# Side-chain changes in a minibinder against an outer-membrane lipoprotein carrier protein

The starting design was an 82-residue helical minibinder, modelled against the outer-membrane lipoprotein carrier protein of unclassified Betaproteobacteria.

Target: MRQLVITLFFLLPLAAHAAGTQRLTQFFDKTTSLRAQFEQVVTDNRGQKVQEVSGTMQILRPGKFRWDYRQPYEQEIVGDGTRIWLYDPELNQVTVRNMSLAIGSSPAALLAGSKEVEKNFTLQDMKSSDGLEWVTATPKEADSGFDQVRLGFGKLGLERMELQDSYGNLTAIRFSSVETNPGLGQHIFMFKPPAGADIVGE

Starting design: KLNSVAVVFIALEILMIYRQSKTREQRRRNYKKLLDLYLENGGDEDDDYDFDYDNEDDSDEELFEKFKKFPKFAIRKIVEKQ

Predicted starting complex, target first:
């Protein structure tokens, strides 16, 4: 006697989106500007904390951003759409580089990028027990300077960002007081070197 | 040769290590890290610098002055060589 087993595998839904990846896609599609407070901690490959700073951040898509470190020290990182500026008031030194070559090196550049930046990453949902919807973005290019970017989305929007670099350093950022799509003046993203600053780069 | 992304990242790392160095012992340890970053990223041992992290004769003030000048010097040299 024959046992006939009918297997129906063709009707599985293929359109299901994982929650973290869907949140990132919505973020790129619907967030044109962002303002937040942040706390940043860098941990080295031995697990030692080597930086703890806080400040404010602002982005305006595409390609404009401002990161102001305020405590315990001041530092300004500004992307004006053409160049990235790094200003250190204590040293009175400005470093300037072409922004198209710098866009993958900072959290703000990744957040302020176009959807084309999203195409340069492999996206994977990440399970966690912290109540956030995480996505891992792995650069497709091997020499990008970092191994992974992770974004954690909560009820208030973007709440966490983590950068794993190629040397084993982990940068962990906590966002707070997040304003989605605030009106931001263009002057926020303009940088003028202070008089007498030591300017290096182009 | 370093690309523009790597240059900004190295500058940020140099400044981070500099700012984590608050005590005499931290400055002695982290000077070696700063020098390694400098040399690994286009720095030249023959450049005019005066950091001897093995010199036990330096006063705290002398060591602090050496340490304080290095980040600005290193960032300029790395950027200029790119």
């Amino acid at each position: 006697m024959r046992q006939l087993v009918i297997t129906l595998f063709f009707l599985l839904p293929l359109a299901a989106h994982a929650a973290g990846t869907q949140r990132l896609t919505q973020f790129f599609d619907k967030t044109t500007s962002l303002r937040a407070q942040f706390e940043q901690v860098v941990t080295d490959n031995r697990g030692q904390k080597v930086q703890e700073v806080s400040g404010t951040m602002q982005i305006l898509r595409p390609g404009k951003f401002r990161w102001d470190y305020r405590q315990p020290y001041e530092q300004e990182i500004v992307g004006d759409g053409t160049r990235i500026w790094l200003y250190d008031p204590e040293l009175n030194q400005v470093t300037v580089r072409n922004m198209s070559l710098a866009i993958g090196s900072s959290p703000a550049a990744l957040l302020a990028g176009s959807k084309e930046v999203e195409k340069n990453f492999t996206l994977q949902d990440m399970k966690s027990s912290d109540g956030l919807e995480w996505v891992t973005a792995t650069p497709k290019e091997a020499d990008s300077g970092f191994d992974q970017v992770r974004l954690g989305f909560g009820k208030l929007g973007l709440e966490r960002m983590e950068l794993q670099d190629s040397y084993g350093n982990l940068t962990a950022i906590r966002f707070s007081s997040v304003e989605t799509n605030p009106g931001l003046g263009q002057h926020i993203f303009m940088f003028k070197p202070p008089a007498g600053a030591d300017i290096v780069g182009e | 040769k370093l690309n523009s992304v790597a240059v900004v990242f190295i500058a940020l790392e140099i400044l981070m290590i500099y700012r984590q160095s608050k005590t005499r012992e931290q400055r002695r340890r982290n000077y070696k890290k700063l020098l390694d970053l400098y040399l690994e990223n286009g720095g030249d041992e023959d450049d005019d610098y005066d950091f001897d992290y093995d010199n036990e004769d330096d006063s705290d003030e002398e060591l602090f002055e050496k340490f304080k000048k290095f980040p600005k010097f290193a960032i300029r040299k790395i950027v200029e060589k790119q």

Helix 1 of the binder lay across the target's strands, with Val8, Leu12 and Met16 against hydrophobic target residues including Ile84, Leu86 and Val42. Binder Arg19 formed salt bridges with target Asp88 and Glu90, while helix 4 reached target Gln93, Asp198 and Val200. All structures were computed, and the effect of each substitution was inferred from the predicted interface rather than measured.

## 1. L15K and K68R

Binder Leu15 rested on target Asp88, and Lys68 grazed target Leu91. Versus the starting design, the pair was predicted to bind far worse. Lys15 lay against Asp88 and Leu91 without forming a salt bridge, and binder Tyr18 lost target Glu90. The lysine may have given up solvation without gaining a charged partner.

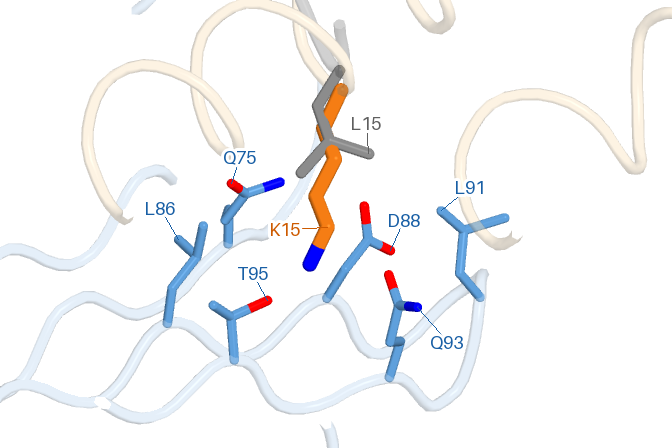
L15K near target Asp88 and Leu91, with the old side chain gray, the new one orange and target residues blue. The close-ups each come from a single predicted structure, whose polar contacts are dashed; some don't hold up in repeat predictions, and the text doesn't count them.

## 2. V8I and Y18R

Binder Val8 contacted target Ile84 and Arg97, and Tyr18 hydrogen-bonded to target Glu90. Predicted engagement was greatly reduced relative to the starting design. The variant could not be placed reliably, so contacts offered no explanation.

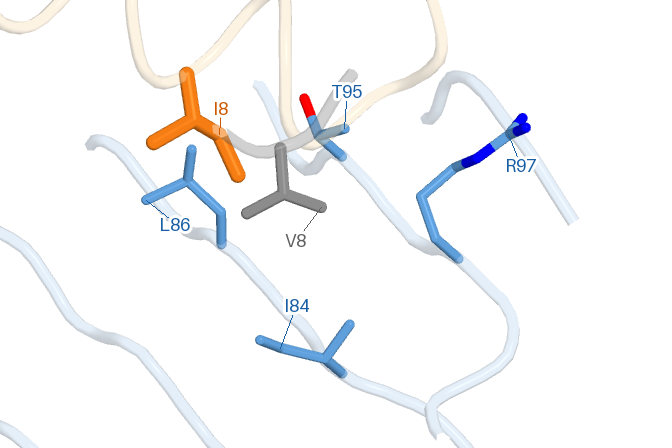
V8I, overlaid on the earlier pose, beside target Ile84, Leu86 and Arg97.

## 3. V7T, A11P and K72N

Binder Val7 met target Arg97, Ala11 brushed target Leu86, and Lys72 hydrogen-bonded to target Leu91 and Gln93. In predicted binding, this variant fell far below the starting design. Its placement was also uncertain. Proline lacks the amide hydrogen needed within a helix and may have distorted helix 1, although its effect was not isolated.

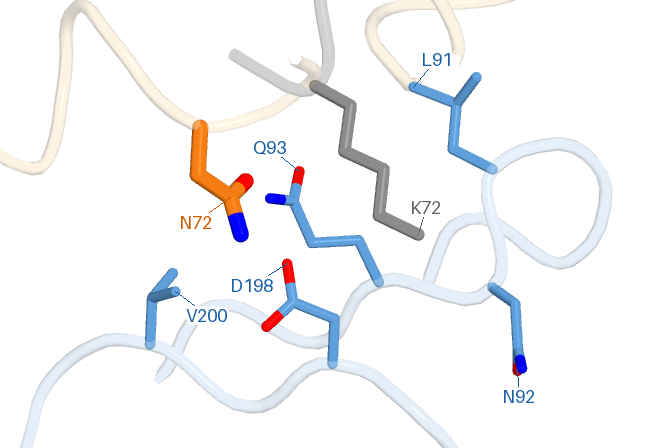
K72N, overlaid on the earlier pose, near target Leu91, Gln93 and Asp198.

## 4. F9Y, E13Q and L15Y

Binder Phe9 contacted target Asp165, and Leu15 target Asp88. Glu13 hydrogen-bonded to target Asn169 but sat near the like charge of Asp165. Versus the starting design, the combination was predicted to bind better, and all three substitutions were carried forward.

Tyr9 hydrogen-bonded to target Tyr69 and settled among target Ile77, Ser106, Pro107 and Phe146. Gln13 bonded to target Gln40 and Tyr69, while Tyr15 spanned target Asp88, Glu90 and Leu91. Relief of charge repulsion and broader aromatic packing were plausible causes, but their shares could not be separated.

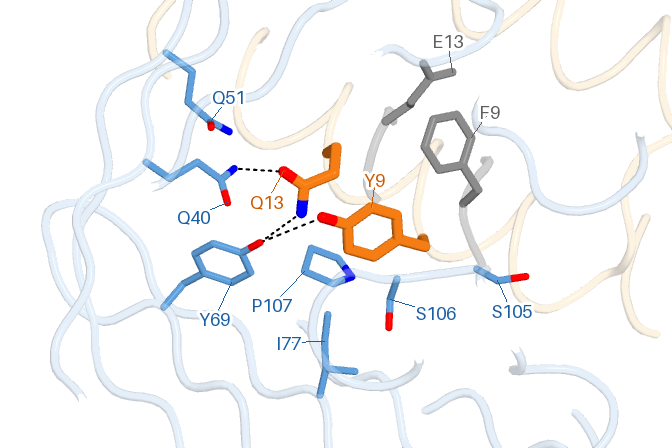
F9Y and E13Q among target Gln40, Tyr69, Ile77 and Pro107.

## 5. Y15H, E40P and K68L

Binder Tyr15 covered target Asp88, Glu90 and Leu91, Glu40 hydrogen-bonded to target Tyr167, and Lys68 skimmed Leu91. Predicted engagement dropped sharply relative to the best design so far. His15 bonded to target Asp88 and Gln93 but no longer covered Glu90 or Leu91. Binder Pro40 and Asn41 made no bond to Tyr167, so disruption of helix 2 may also have contributed.

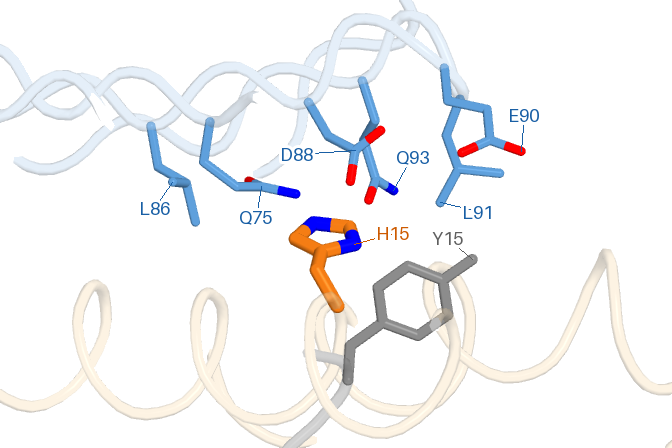
Y15H beside target Asp88, Glu90, Leu91 and Gln93.

## 6. N3I, D36V and Q82W

Binder Asn3 hydrogen-bonded to target Leu101, Ser105 and Asp143, whereas Asp36 and Gln82 only grazed target Tyr167 and Arg97, respectively. The variant's predicted binding lagged far behind the best design so far. Ile3 rested on target Ala102 and Ser144, and the Trp82 backbone bonded to Arg97. Loss of the asparagine's polar network was a likely cause, since isoleucine's side chain cannot form hydrogen bonds.

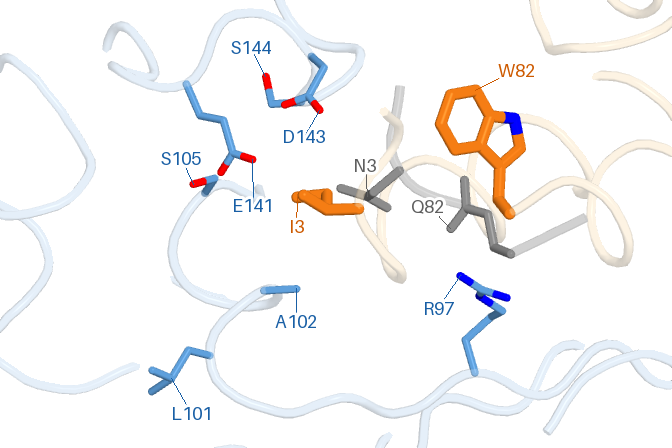
N3I and Q82W with target Arg97, Ala102, Ser105 and Asp143.

## 7. L2N and I75M

Binder Leu2 lay on target Asp143 and Gly145, and Ile75 on target Gln93. Versus the best design so far, the pair was predicted to bind far worse. Asn2 had no persistent partner, Met75 made only glancing contacts, and binder Asn3 lost its bond to target Ser105. The N-terminus may have loosened.

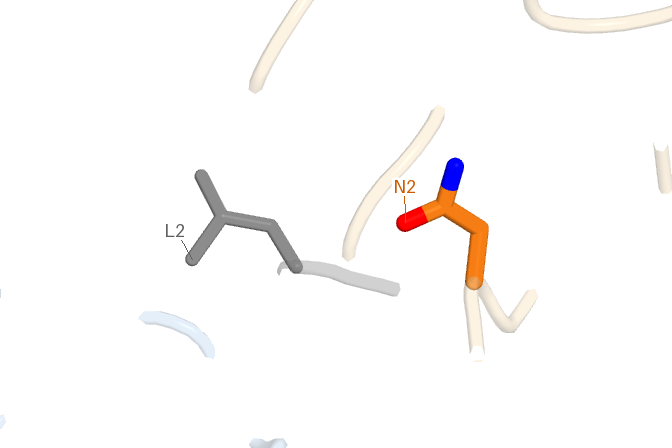
L2N, with the old binder overlaid on the new pose and no target residue near enough to draw.

## 8. I17S, Q20M and V79A

Binder Ile17 contacted target Val50 and Gln51. Gln20 met target Gln51 and Tyr73 and bonded to the target's Glu52 backbone, while Val79 touched target Arg97 and Val200. Predicted engagement was comparable to the best design so far, which was retained. Ser17 bonded to Gln51, Met20 extended to target Val53 and Pro72, and Ala79 still reached Val200. Polar and nonpolar contacts seemed to trade evenly.

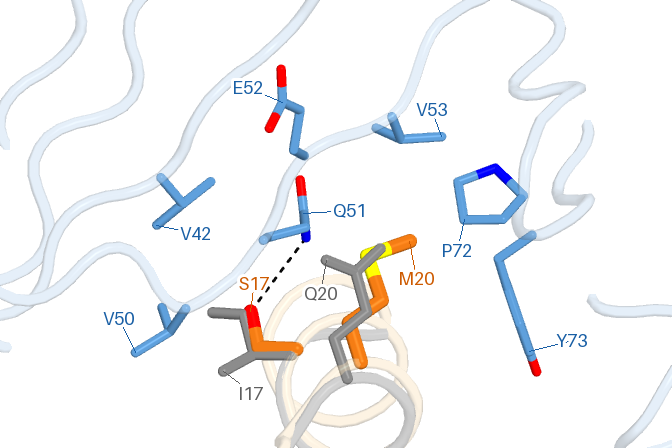
Q20M and I17S near target Val50, Gln51, Val53 and Tyr73.

## 9. L12D and N41F

Binder Leu12 contacted target Leu86 and bonded through its backbone to target Gln75; Asn41 bonded to target Tyr167. The variant's predicted binding paralleled the best design so far, and neither substitution was kept. Asp12 bonded to target Tyr69, and Phe41 leaned on Tyr167, perhaps offsetting the lost leucine packing.

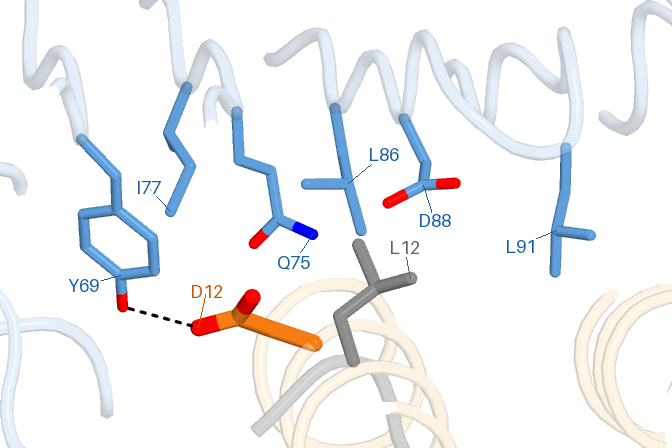
L12D among target Tyr69, Gln75 and Leu86.

## 10. A6V, V8S and Q13A

Binder Ala6 touched target Ser144, Val8 lay on target Leu86 and Thr95, and Gln13 bonded to target Gln40 and Tyr69. Versus the best design so far, the combination was predicted to bind far worse. Val6 and Ser8 made only marginal contacts, and Ala13 had no lasting partner. Helix 1 probably suffered from losing hydrophobic packing and hydrogen bonds together.

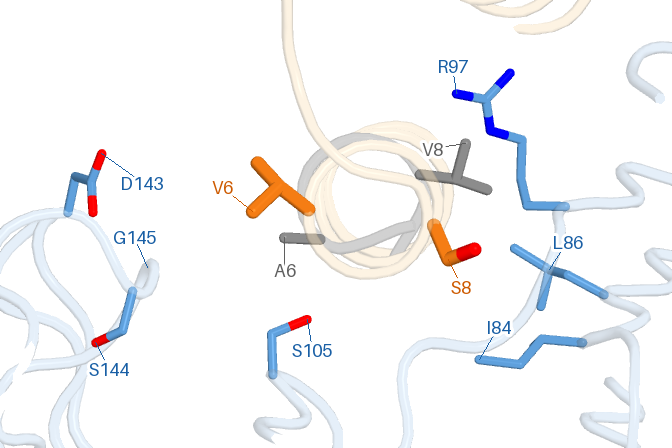
A6V and V8S near target Ile84, Leu86, Ser105 and Ser144.

## 11. V5L and L12W

Binder Val5 nestled among target Ile84, Arg97, Leu101, Ala102 and Ser105, and Leu12 met target Gln75 and Leu86. Predicted engagement was similar to the best design so far, which stood. Leu5 kept Ile84 and Ala102, while Trp12 bonded to target Tyr69 and Gln75. Both sites apparently had room for more bulk.

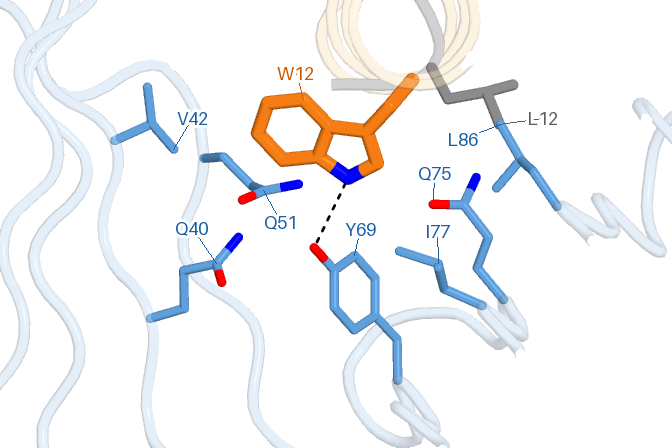
L12W beside target Tyr69, Gln75 and Leu86.

## 12. I17V and N41H

Binder Ile17 rested on target Val50 and Gln51, and Asn41 bonded to target Tyr167. The variant roughly matched the best design so far in predicted binding and was not adopted. Val17 preserved both contacts, whereas His41 only brushed Tyr167, suggesting that this hydrogen bond was dispensable.

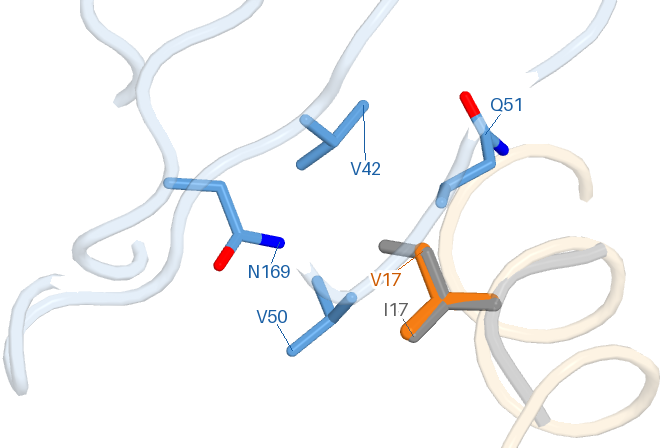
I17V near target Val42, Val50 and Gln51.

## 13. A6Q and I75V

Binder Ala6 contacted target Ser144, and Ile75 target Gln93. Versus the best design so far, the pair was predicted to bind about equally well and was set aside. Both contacts survived, and Gln6 bonded to the backbone of target Asp143. That gain may have balanced the loss of contacts from binder Leu2 and Asn3.

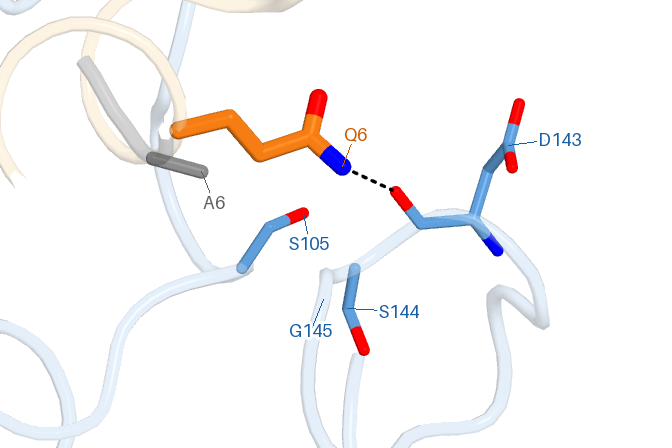
A6Q beside target Asp143 and Ser144.

## 14. Y49E and P71V

Binder Tyr49, in helix 3, had no stable target contact, while Pro71, in helix 4, lay against target Leu91. Predicted engagement improved relative to the best design so far, and both substitutions were carried forward. Glu49 also lacked a partner, Val71 only grazed Leu91, and binder Ile75 lost target Gln93. The contacts did not explain the gain, although replacing proline may have steadied helix 4.

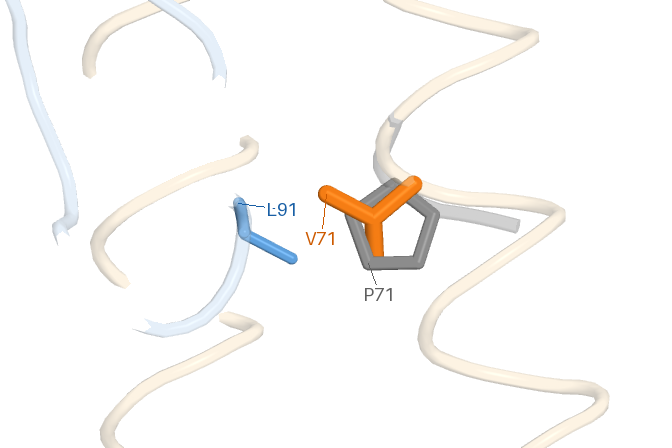
P71V next to target Leu91.

## 15. L12D and M16F

Binder Leu12 met target Gln75 and Leu86, and Met16 lay on target Tyr69 and Gln75. The variant's predicted binding underperformed the best design so far. Asp12 bonded to Gln75, Phe16 shifted to target Val50 and Gln51, and binder Gln13 lost its bond to Tyr69. Since L12D had been tolerated in design 9, its cost probably depended on the surrounding sequence.

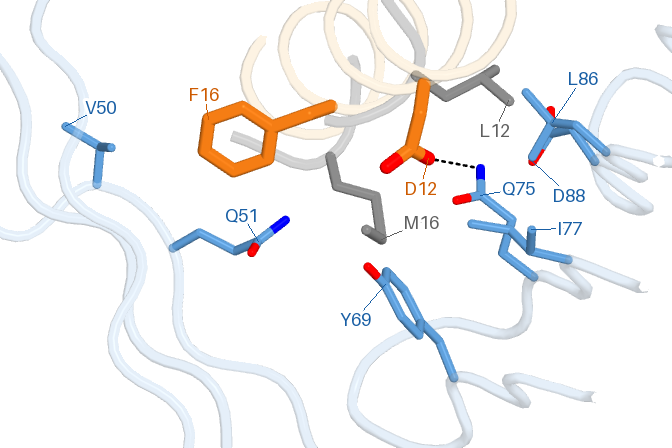
M16F and L12D among target Val50, Gln51, Tyr69 and Gln75.

## 16. M16F, R19I and N41Q

Binder Met16 contacted target Tyr69 and Gln75, Arg19 met target Tyr73 and Glu90, and Asn41 skimmed target Tyr167. Versus the best design so far, the combination was predicted to bind about as well and was not kept. Ile19 retained only Tyr73, but Phe16 held its predecessor's partners and added target Gln51, Val53 and Tyr73. With Leu12 present, the ring's wider packing may have offset losses elsewhere.

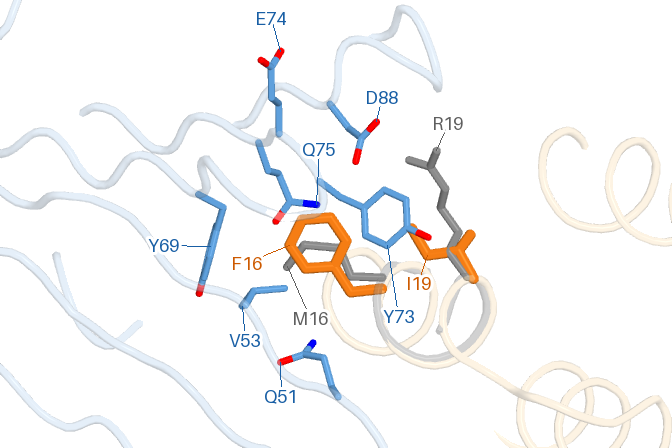
M16F and R19I near target Val53, Tyr69, Tyr73 and Gln75.

## What the predictions favored

Design 14, carrying F9Y, E13Q, L15Y, Y49E and P71V, was the best overall. Its interface was modelled with confidence, and its predicted binding far exceeded that of the start.

Final design: KLNSVAVVYIALQIYMIYRQSKTREQRRRNYKKLLDLYLENGGDEDDDEDFDYDNEDDSDEELFEKFKKFVKFAIRKIVEKQ

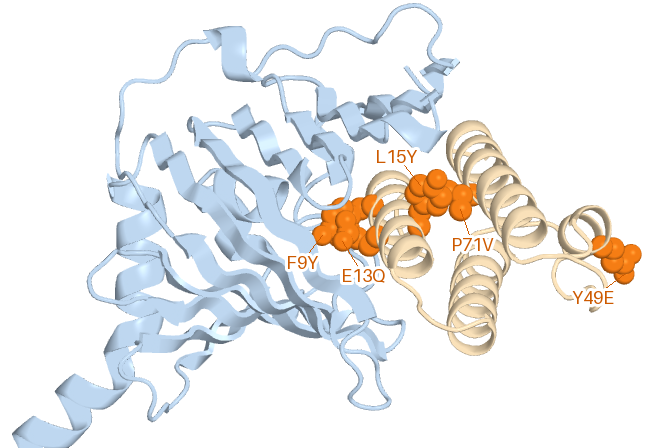
The final complex, with the target pale blue, the binder pale orange and side chains differing from the start as orange spheres.

Because substitutions came in groups, preferences at single positions remained inferences. Helix 1 carried most of the interface. The predictions favored a small hydrophobic residue at binder position 8 against target Leu86, tyrosine at 9 beside target Pro107 and Phe146, a neutral amide at 13 for target Gln40 and Tyr69, and tyrosine at 15 across target Asp88, Glu90 and Leu91. They also favored keeping binder Leu2 and Asn3 at the target's Asp143 loop, and binder Lys72 near target Gln93.

Binder positions 5, 12, 16, 17, 20 and 41 accepted alternatives, although Asp12 and Phe16 together fared worse. The predictions argued against designs with new prolines in helices, lysine or histidine at 15, or side chains at 3, 8 and 13 unable to supply the original packing or hydrogen bonds.